# Side-chain swaps in a minibinder against RimI

The starting design is a 67-residue minibinder built from a helix and three strands, and it has no convincing resting place on its target, the ribosomal protein S18 acetylase RimI from Bacillaceae. All the structures and binding outcomes here come from computation, not measurement.

Target sequence: MINKTILKASIQDSAEILKIQKLAYVSEAELEGNYEIEPLLQTVADVEDDFLESHILKLVWDGKIIGSVRAREINGTCHITKLMVHPDFQGKGFGKELMAAIENVFKGSRFELFTGSNSLKNINFYKNLGYAGYKKEKLPREDTVFLFMEKKEA

Starting design: MLSEEEKEIIEKARELGEEYVKKNNLSSLPKYVSLELEFELNGKVYSYDAVFEIEDGKAWVVALLPR

Co-folded model of the target and the binder:
């Protein structure tokens, strides 16, 4: 059995998480035709700052981080961001496992996320987890139109 | 990389999962078991929602989520 475990990340994981982030978001950049998207512009210091306000999980496989997800709860809504899996480990259900884990940390919340409105793969992934799109908008400093999706705990 | 503290936490959880398997009939256990764990290491108390995969009479730690 390969040692695969989801754990709470700590600030010491920031550089390793950023490496996975830079790899995992290349496909989103290619889809949008824009390599200046926010996940590719973060620095290690930016990831370290995210630990101040967010709960961050890491998926560790064979001693190495291969995935991560971030969330912060505001007024009963848990905002999930930066779900990522190393490209070589995609298609194995690890994204689903990370989502289940972060939702368990914040059980009872309304869950909200956003994804590029042109990313049918991502949209279908979240629909299969019970998320439904409810609005589209551009975020400040972003040219991408995002689909906002939500899930209430049953 | 896992910290030394994380390695100790995972090993303690694995031990508790194996104890759970020993106390229960394997045929009555699902492949995935969720347990609430509380234990002390080096004077600090840890509390987790833990997920184990049960295979061949062994428990493998899949997730440790702080409670």
């Amino acid at each position: 059995m390969i040692n695969k475990t989801i754990l709470k990340a700590s600030i010491q994981d920031s550089a390793e998480i950023l490496k996975i982030q830079k790899l995992a978001y290349v496909s989103e950049a290619e889809l949008e035709g824009n390599y200046e998207i926010e996940p590719l512009l973060q620095t290690v210091a930016d990831v370290e700052d995210d630990f101040l306000e967010s709960h961050i999980l890491k998926l560790v496989w064979d001693g190495k981080i291969i995935g991560s997800v971030r969330a912060r709860e505001i007024n009963g809504t848990c905002h999930i961001t930066k779900l990522m899996v190393h490209p070589d480990f995609q298609g194995k259900g690890f994204g689903k496992e990370l989502m289940a884990a972060i939702e368990n940390v914040f059980k009872g919340s309304r869950f909200e996320l956003f994804t590029g409105s042109n990313s049918l793969k991502n949209i279908n992934f979240y629909k299969n987890l019970g998320y439904a799109g409810y609005k589209k908008e551009k975020l400040p400093r972003e040219d991408t139109v995002f689909l906002f999706m939500e899930k209430k705990e049953a | 990389m896992l910290s030394e503290e994380e390695k100790e936490i995972i090993e303690k959880a694995r031990e508790l999962g194996e104890e759970y398997v020993k106390k229960n009939n394997l045929s009555s256990l699902p492949k995935y078991v969720s347990l609430e764990l509380e234990f002390e290491l080096n004077g600090k108390v840890y509390s987790y929602d833990a997920v184990f995969e049960i295979e061949d009479g062994k428990a493998w730690v899949v997730a440790l989520l702080p409670r």

Each design makes a few swaps in the best binder so far, the parent sequence, and is compared with it.

## L2V and L64I

The grip of the L2V/L64I variant on the target is predicted to loosen. Both swaps trade leucine for a beta-branched side chain, one in the binder's N-terminal loop and one in its third strand. Neither version docks convincingly, so there are no contacts to explain the difference. The starting design remains the parent sequence.

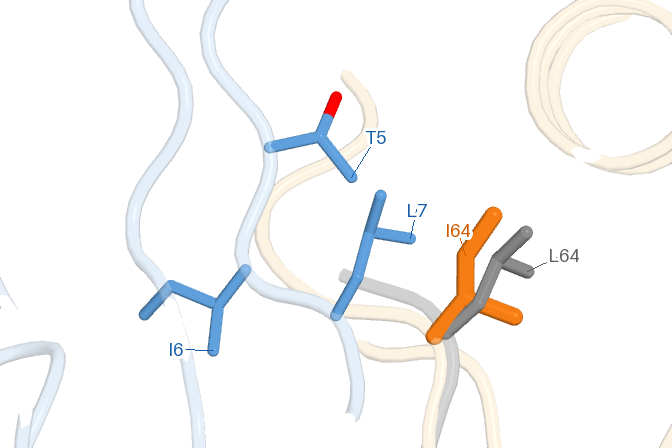
L64I beside target T5, I6 and L7, with the old side chain in gray, the new one in orange and the target's residues in blue. Each close-up shows one of several predicted models, with close polar atoms joined by dashes; the description keeps to bonds found in a majority of the models.

## M1S and V62T

Swap in M1S and V62T, and the model gives a far stronger binder. A well-defined pose now appears. At the binder's N-terminus, the backbone of S1 hydrogen-bonds to target E16 and K58. In the third strand, T62 makes a backbone-to-backbone hydrogen bond with target I6, the kind that pairs neighboring strands in a sheet.

A small polar residue plausibly suits the charged patch around S1, while threonine keeps valine's strand-friendly branching. The swaps arrive together, so neither can claim the gain alone. Both are carried forward.

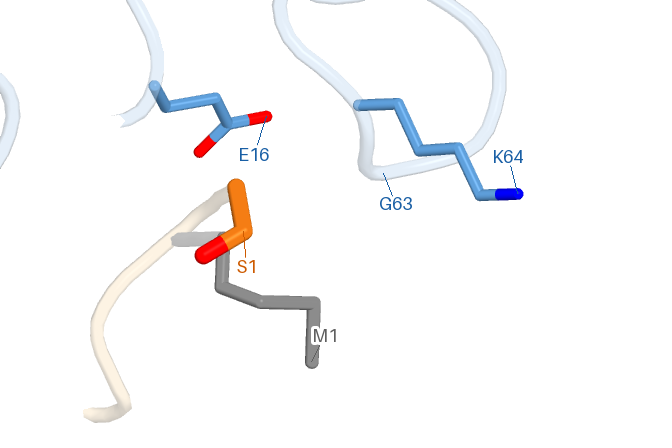
M1S, shown with target E16, G63 and K64.

## T62D and L65W

With T62D and L65W in place, predicted binding is far weaker than for the parent sequence. The pose dissolves, taking with it T62's bond to target I6 and L65's packing against target L57, A101, N104 and V105. Aspartate is a poor strand former, and tryptophan may be too large for that mostly hydrophobic patch. Either could be responsible, and both are dropped.

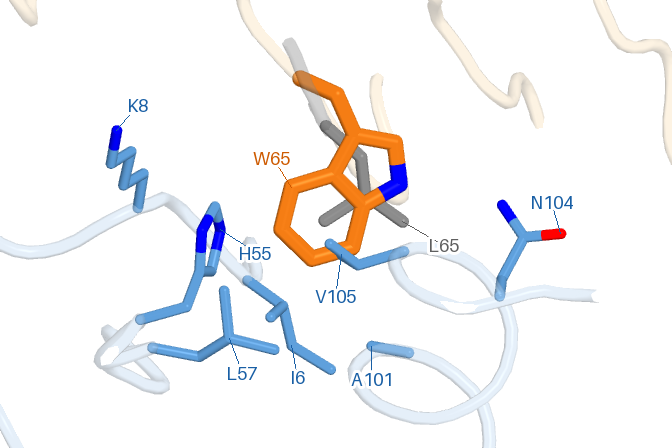
L65W among target I6, K8, H55, L57, A101, N104 and V105.

## Y32R and W60Y

Owing to Y32R and W60Y, the modelled complex strengthens. In the third strand, W60 only grazes target M1 and I2, whereas Y60 settles against I2, so the smaller ring may fit this end of the target better. Position 32, in the first strand, has no stable contact as either tyrosine or arginine here, though that does not rule out a contribution. The pair joins the parent sequence.

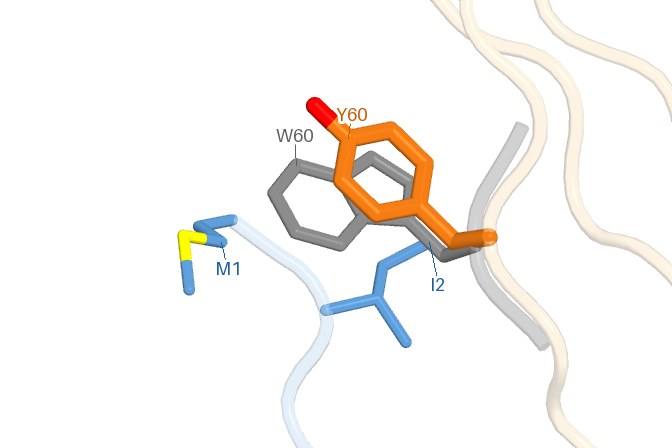
W60Y next to target M1 and I2.

## D49H, T62I and A63W

The grip of the D49H/T62I/A63W variant is predicted to tighten. The most visible change is at position 63. Alanine only brushes target T5 and I6, but tryptophan lies against I6 and the helix residues E97, A100, A101 and N104, and hydrogen-bonds to E97. An indole suits such a spot, offering a broad nonpolar face and an NH for a nearby carboxylate.

I62 keeps the backbone bond to target I6, so that bond does not need threonine's hydroxyl. In the second strand, D49H gives up a salt bridge with target K107 for a light touch on N104. Binder Y60 also gains packing on target M1, and in this model R32 forms a salt bridge with target E97. W63 is the tempting explanation, but it is not tested alone. All three swaps are kept.

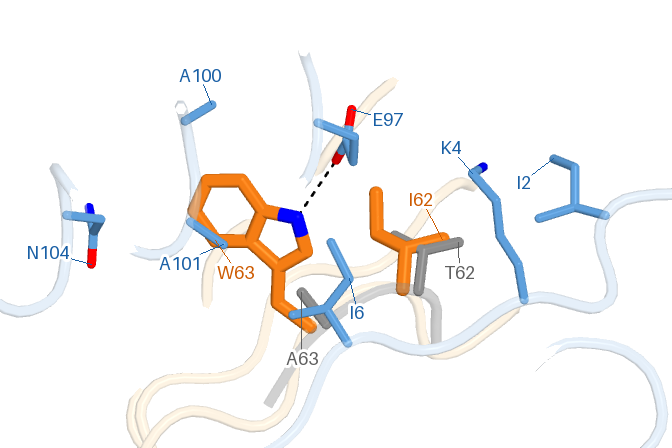
A63W and T62I, with target I2, K4, I6, E97, A100, A101 and N104.

## S3T and L16I

Swap in S3T and L16I, and the binder is expected to bind much like the parent sequence. These are conservative changes in the N-terminal loop and the helix, and neither position engages the target steadily before or after. They are not kept.

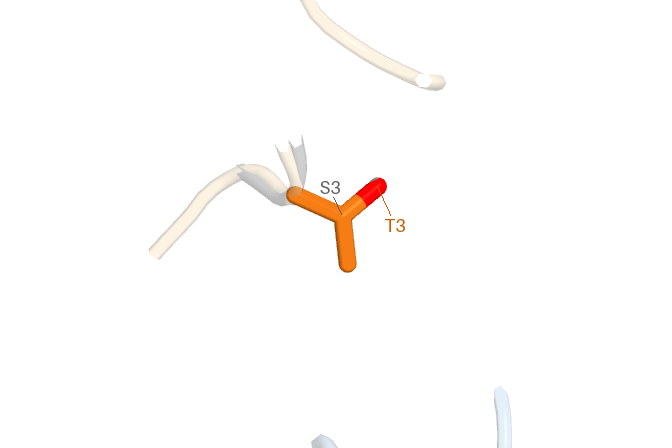
S3T, with no target residue near enough to draw.

## E36K and S47K

With E36K and S47K in place, modelled binding is far weaker than for the parent sequence. These positions, in the first and second strands, have no lasting target contact in either form. Elsewhere, binder H49 gains a hydrogen bond to target N104, while W63 loses both its hydrogen bond and its packing with E97. Added positive charge might disturb the binder's sheet or its approach, but the contacts do not show how. The parent sequence stays.

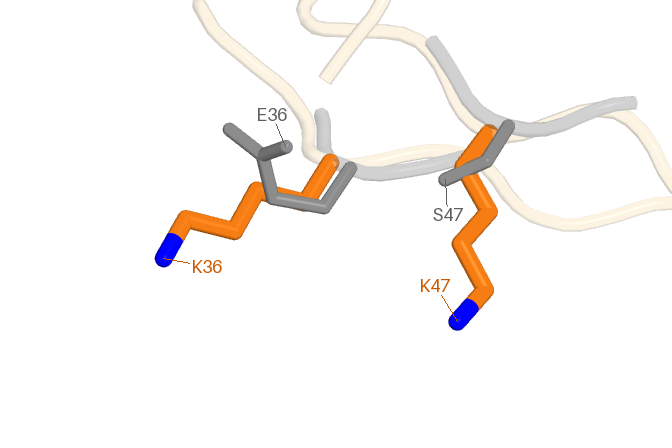
E36K and S47K, with no target residue in drawing range.

## E4K, N25G and S47K

After E4K, N25G and S47K, the predicted complex holds about as well as before. None of these positions, in the helix, a loop and the second strand, keeps up a target contact, and the only loss is binder Y60's packing on target M1. S47K is tolerated in this company, which points suspicion at E36K in the previous design without proving it. Nothing is carried forward.

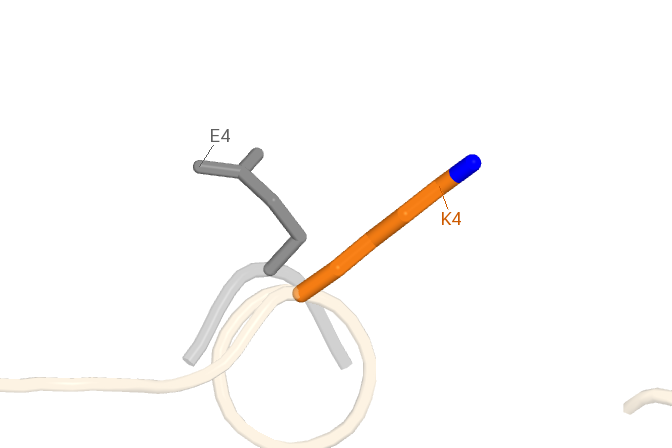
E4K, which has no target residue close enough to show.

## R32N and E53K

The grip of the R32N/E53K variant loosens sharply in the prediction. In the parent sequence, R32 pairs with target E97, despite lying near the like charge of target K4, and E53 in the second strand rests against target I2. Neither N32 nor K53 holds a contact. Binder W63 also lets go of E97, and L65 comes off target A101.

Asparagine lacks arginine's reach and charge, which would account for the missing salt bridge, although the damage may come from either swap. Both are discarded.

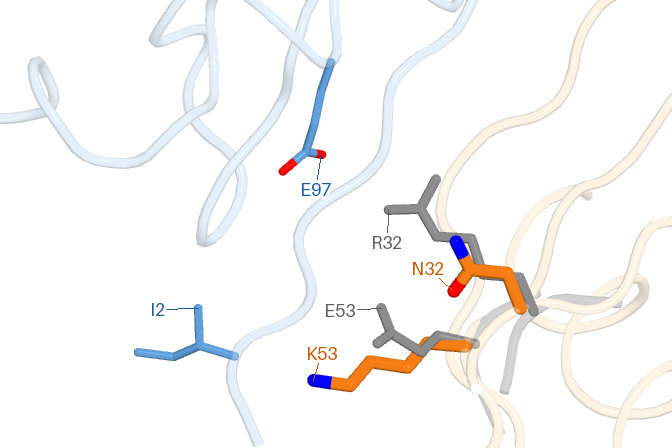
R32N and E53K, shown with target I2 and E97.

## E55A and V61T

Swap in E55A and V61T, and the predicted result is a far weaker binder. Alanine loses the glancing contact that E55, in the second strand, makes with target M1 and I2. In the third strand, T61 keeps valine's backbone hydrogen bond to target T5. So small a change in contacts does not explain so large a drop. The parent sequence is unchanged.

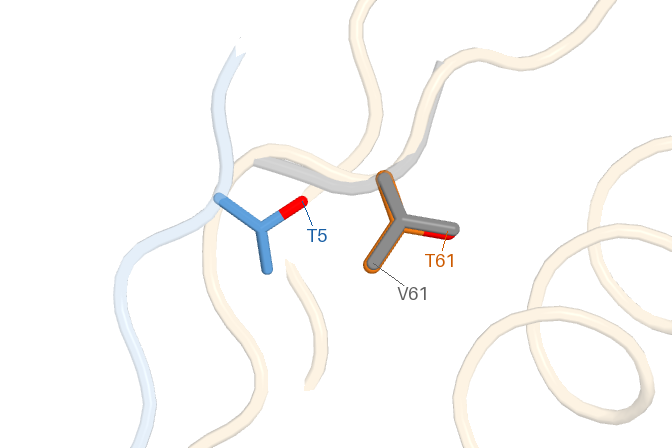
V61T beside target T5.

## E6D and R32Y

With E6D and R32Y in place, computed binding is weaker than for the parent sequence. In the binder's helix, D6 keeps glutamate's packing on target L7 and its salt bridge with target K58, and no longer sits near the like charge of D13. That looks harmless. Y32, however, loses the salt bridge to target E97, and binder E53 slips off I2. The lost charge pair is the likelier cost, and neither swap is kept.

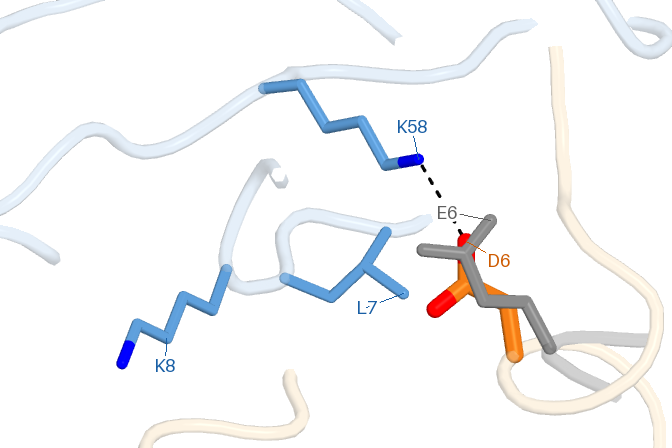
E6D, with target L7, K8 and K58.

## Y60I and L65M

Owing to Y60I and L65M, the modelled complex weakens greatly. Isoleucine loses the tyrosine's packing on target M1 and I2, presumably for lack of reach. M65 still meets target L57 and V105 and picks up I6, but leaves A101 and N104 on the helix. Binder E53 also parts from I2, and W63 from E97. Both swaps stay hydrophobic, which suggests that shape matters along this strand too. They are dropped.

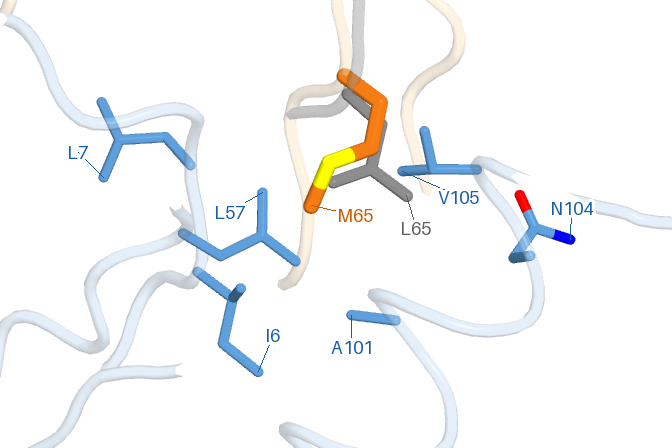
L65M among target I6, L7, L57, A101, N104 and V105.

## L2M and L65V

The grip of the L2M/L65V variant is predicted to loosen a great deal. M2 lies on target L7 and V60 just as leucine does. The shorter V65 keeps target A101 and V105 but loses L57 and N104, and binder W63 loses its hydrogen bond to E97. New packing, of binder I10 and L64 on target L7 and of H49 on N104, evidently does not compensate. Valine probably underfills leucine's site, though it is not tested separately. The parent sequence stands.

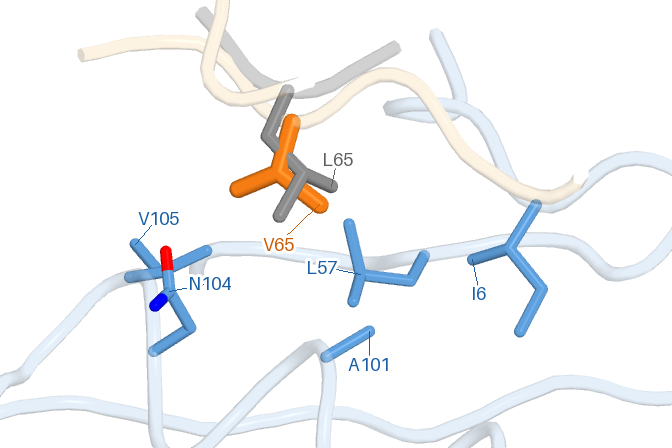
L65V, with target I6, L57, A101, N104 and V105.

## R32Y and R67Y

Swap in R32Y and R67Y, and the binder comes out far weaker in the model. Y32 again has no salt bridge with target E97, and binder E53 again leaves I2. This time W63 loses its hold on E97 as well. The C-terminal position 67 makes no stable contact as either residue, so its share is unclear. Every replacement of R32 accompanies a predicted loss, consistent with a useful charge pair. Neither swap is kept.

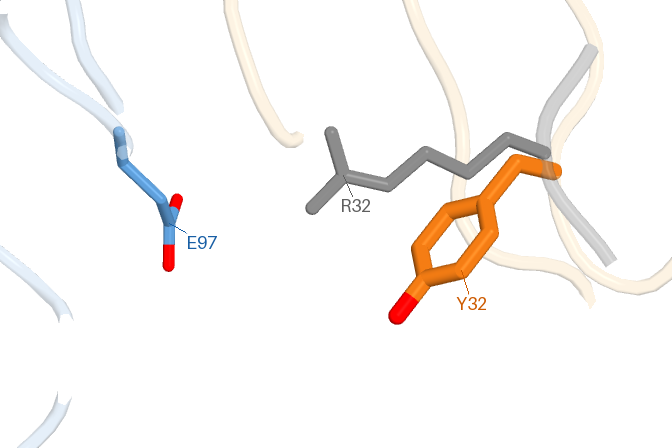
R32Y next to target E97.

## L2Y and H49Q

With L2Y and H49Q in place, binding is expected to be far weaker than for the parent sequence. Y2 covers the same target residues as leucine, L7 and V60, and Q49 skims N104 as histidine does. The only loss is binder W63's packing on target E97, so the contacts leave the size of the drop largely unexplained. Both swaps are set aside.

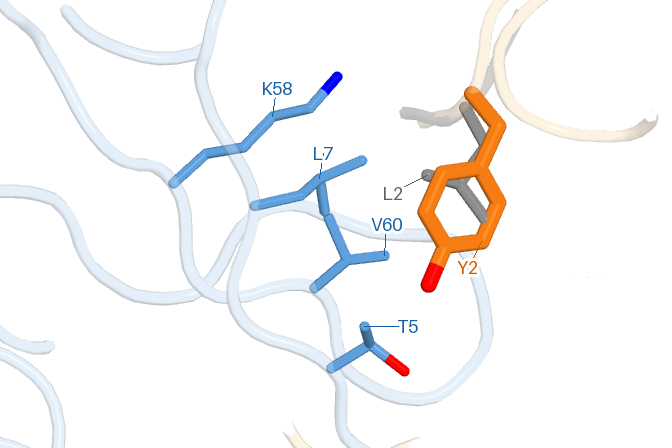
L2Y, with target T5, L7, K58 and V60.

## L2M, E53D and P66L

Owing to L2M, E53D and P66L, the predicted complex weakens markedly. M2 keeps target V60 but loses L7, and the shorter D53 no longer reaches I2. In the third strand, proline nestles against target K8 and H55, whereas L66 only grazes K8, so the compact ring may fit better there. Binder I10 gains packing on target T5 and L7, and L64 on L7, but W63 disengages from E97. With losses at every swapped position, the blame cannot be divided. The parent sequence stays.

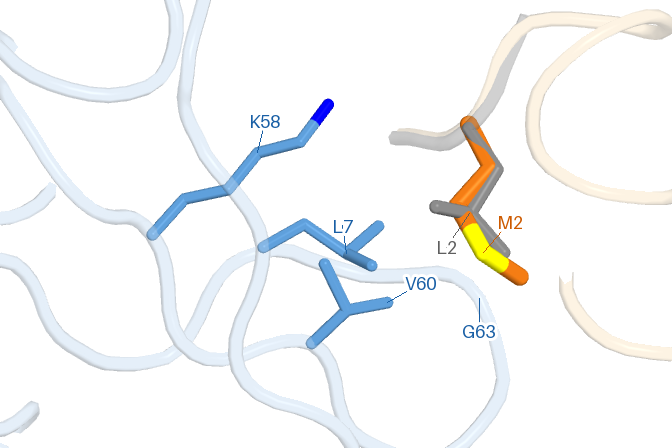
L2M beside target L7, K58, V60 and G63.

## L2Y, Y60W and I62Y

The grip of the L2Y/Y60W/I62Y variant loosens in the model. Y2 keeps target L7 and V60, while W60 lies on M1 and N3 in place of M1 and I2. Y62 preserves the backbone bond to target I6, packs against K4 and E97, and hydrogen-bonds to E97. Binder L65 also gains contact with I6.

Against that, binder R32 loses its salt bridge and W63 its hydrogen bond to E97, and S1 loses a hydrogen bond to target E16. Y62 may simply be competing for a glutamate that is already well served. These swaps are not kept.

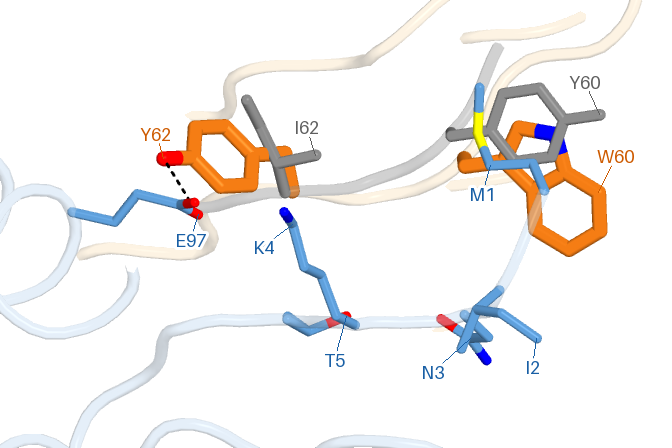
I62Y and Y60W, with target M1, I2, N3, K4, T5 and E97.

## The resulting binder

The best design overall is the one made by D49H, T62I and A63W. Relative to the start it carries M1S, Y32R, D49H, W60Y, V62I and A63W, and it is predicted to bind far better, with a well-defined interface.

Final sequence: SLSEEEKEIIEKARELGEEYVKKNNLSSLPKRVSLELEFELNGKVYSYHAVFEIEDGKAYVIWLLPR

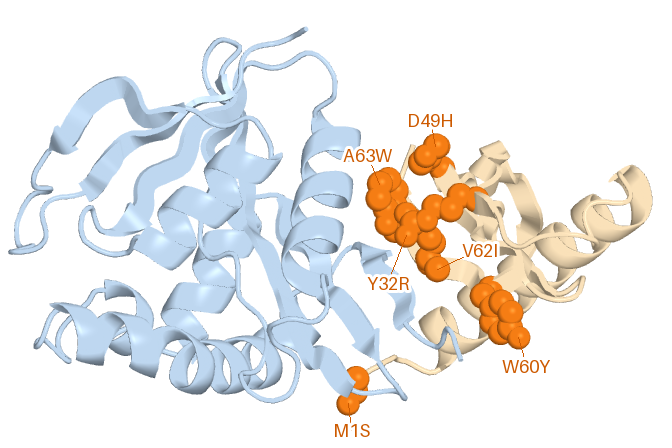
The whole final complex, with the target in pale blue, the binder in pale orange and side chains that differ from the start as orange spheres.

## What RimI wants from a binder

The predictions favor a binder that lays a strand alongside the target's N-terminal strand, with backbone hydrogen bonds from binder V61 to target T5 and from I62 and L64 to I6. Position 62 does well with a beta-branched residue such as isoleucine or threonine. The rest of that strand supplies fitted side chains: tyrosine at 60 for target M1 and I2, tryptophan at 63 between I6 and the helix bearing E97, leucine at 65 for L57, A101, N104 and V105, and proline at 66 for K8 and H55.

Around this core, the models favor serine at binder position 1 near target E16 and K58, leucine at 2 on L7 and V60, and an acid at 6 facing K58. Arginine at 32 supplies a partner for target E97, and glutamate at 53 has the length to reach I2.

The predictions argue against resizing L65, removing the ring at 60 or the charge at 32, and putting aspartate or tyrosine at 62, though each is seen only alongside other swaps. Even positions away from the target, such as 36, call for care. The most frequent warning sign is binder W63 losing contact with target E97, and extra contacts elsewhere never make up for it in these designs.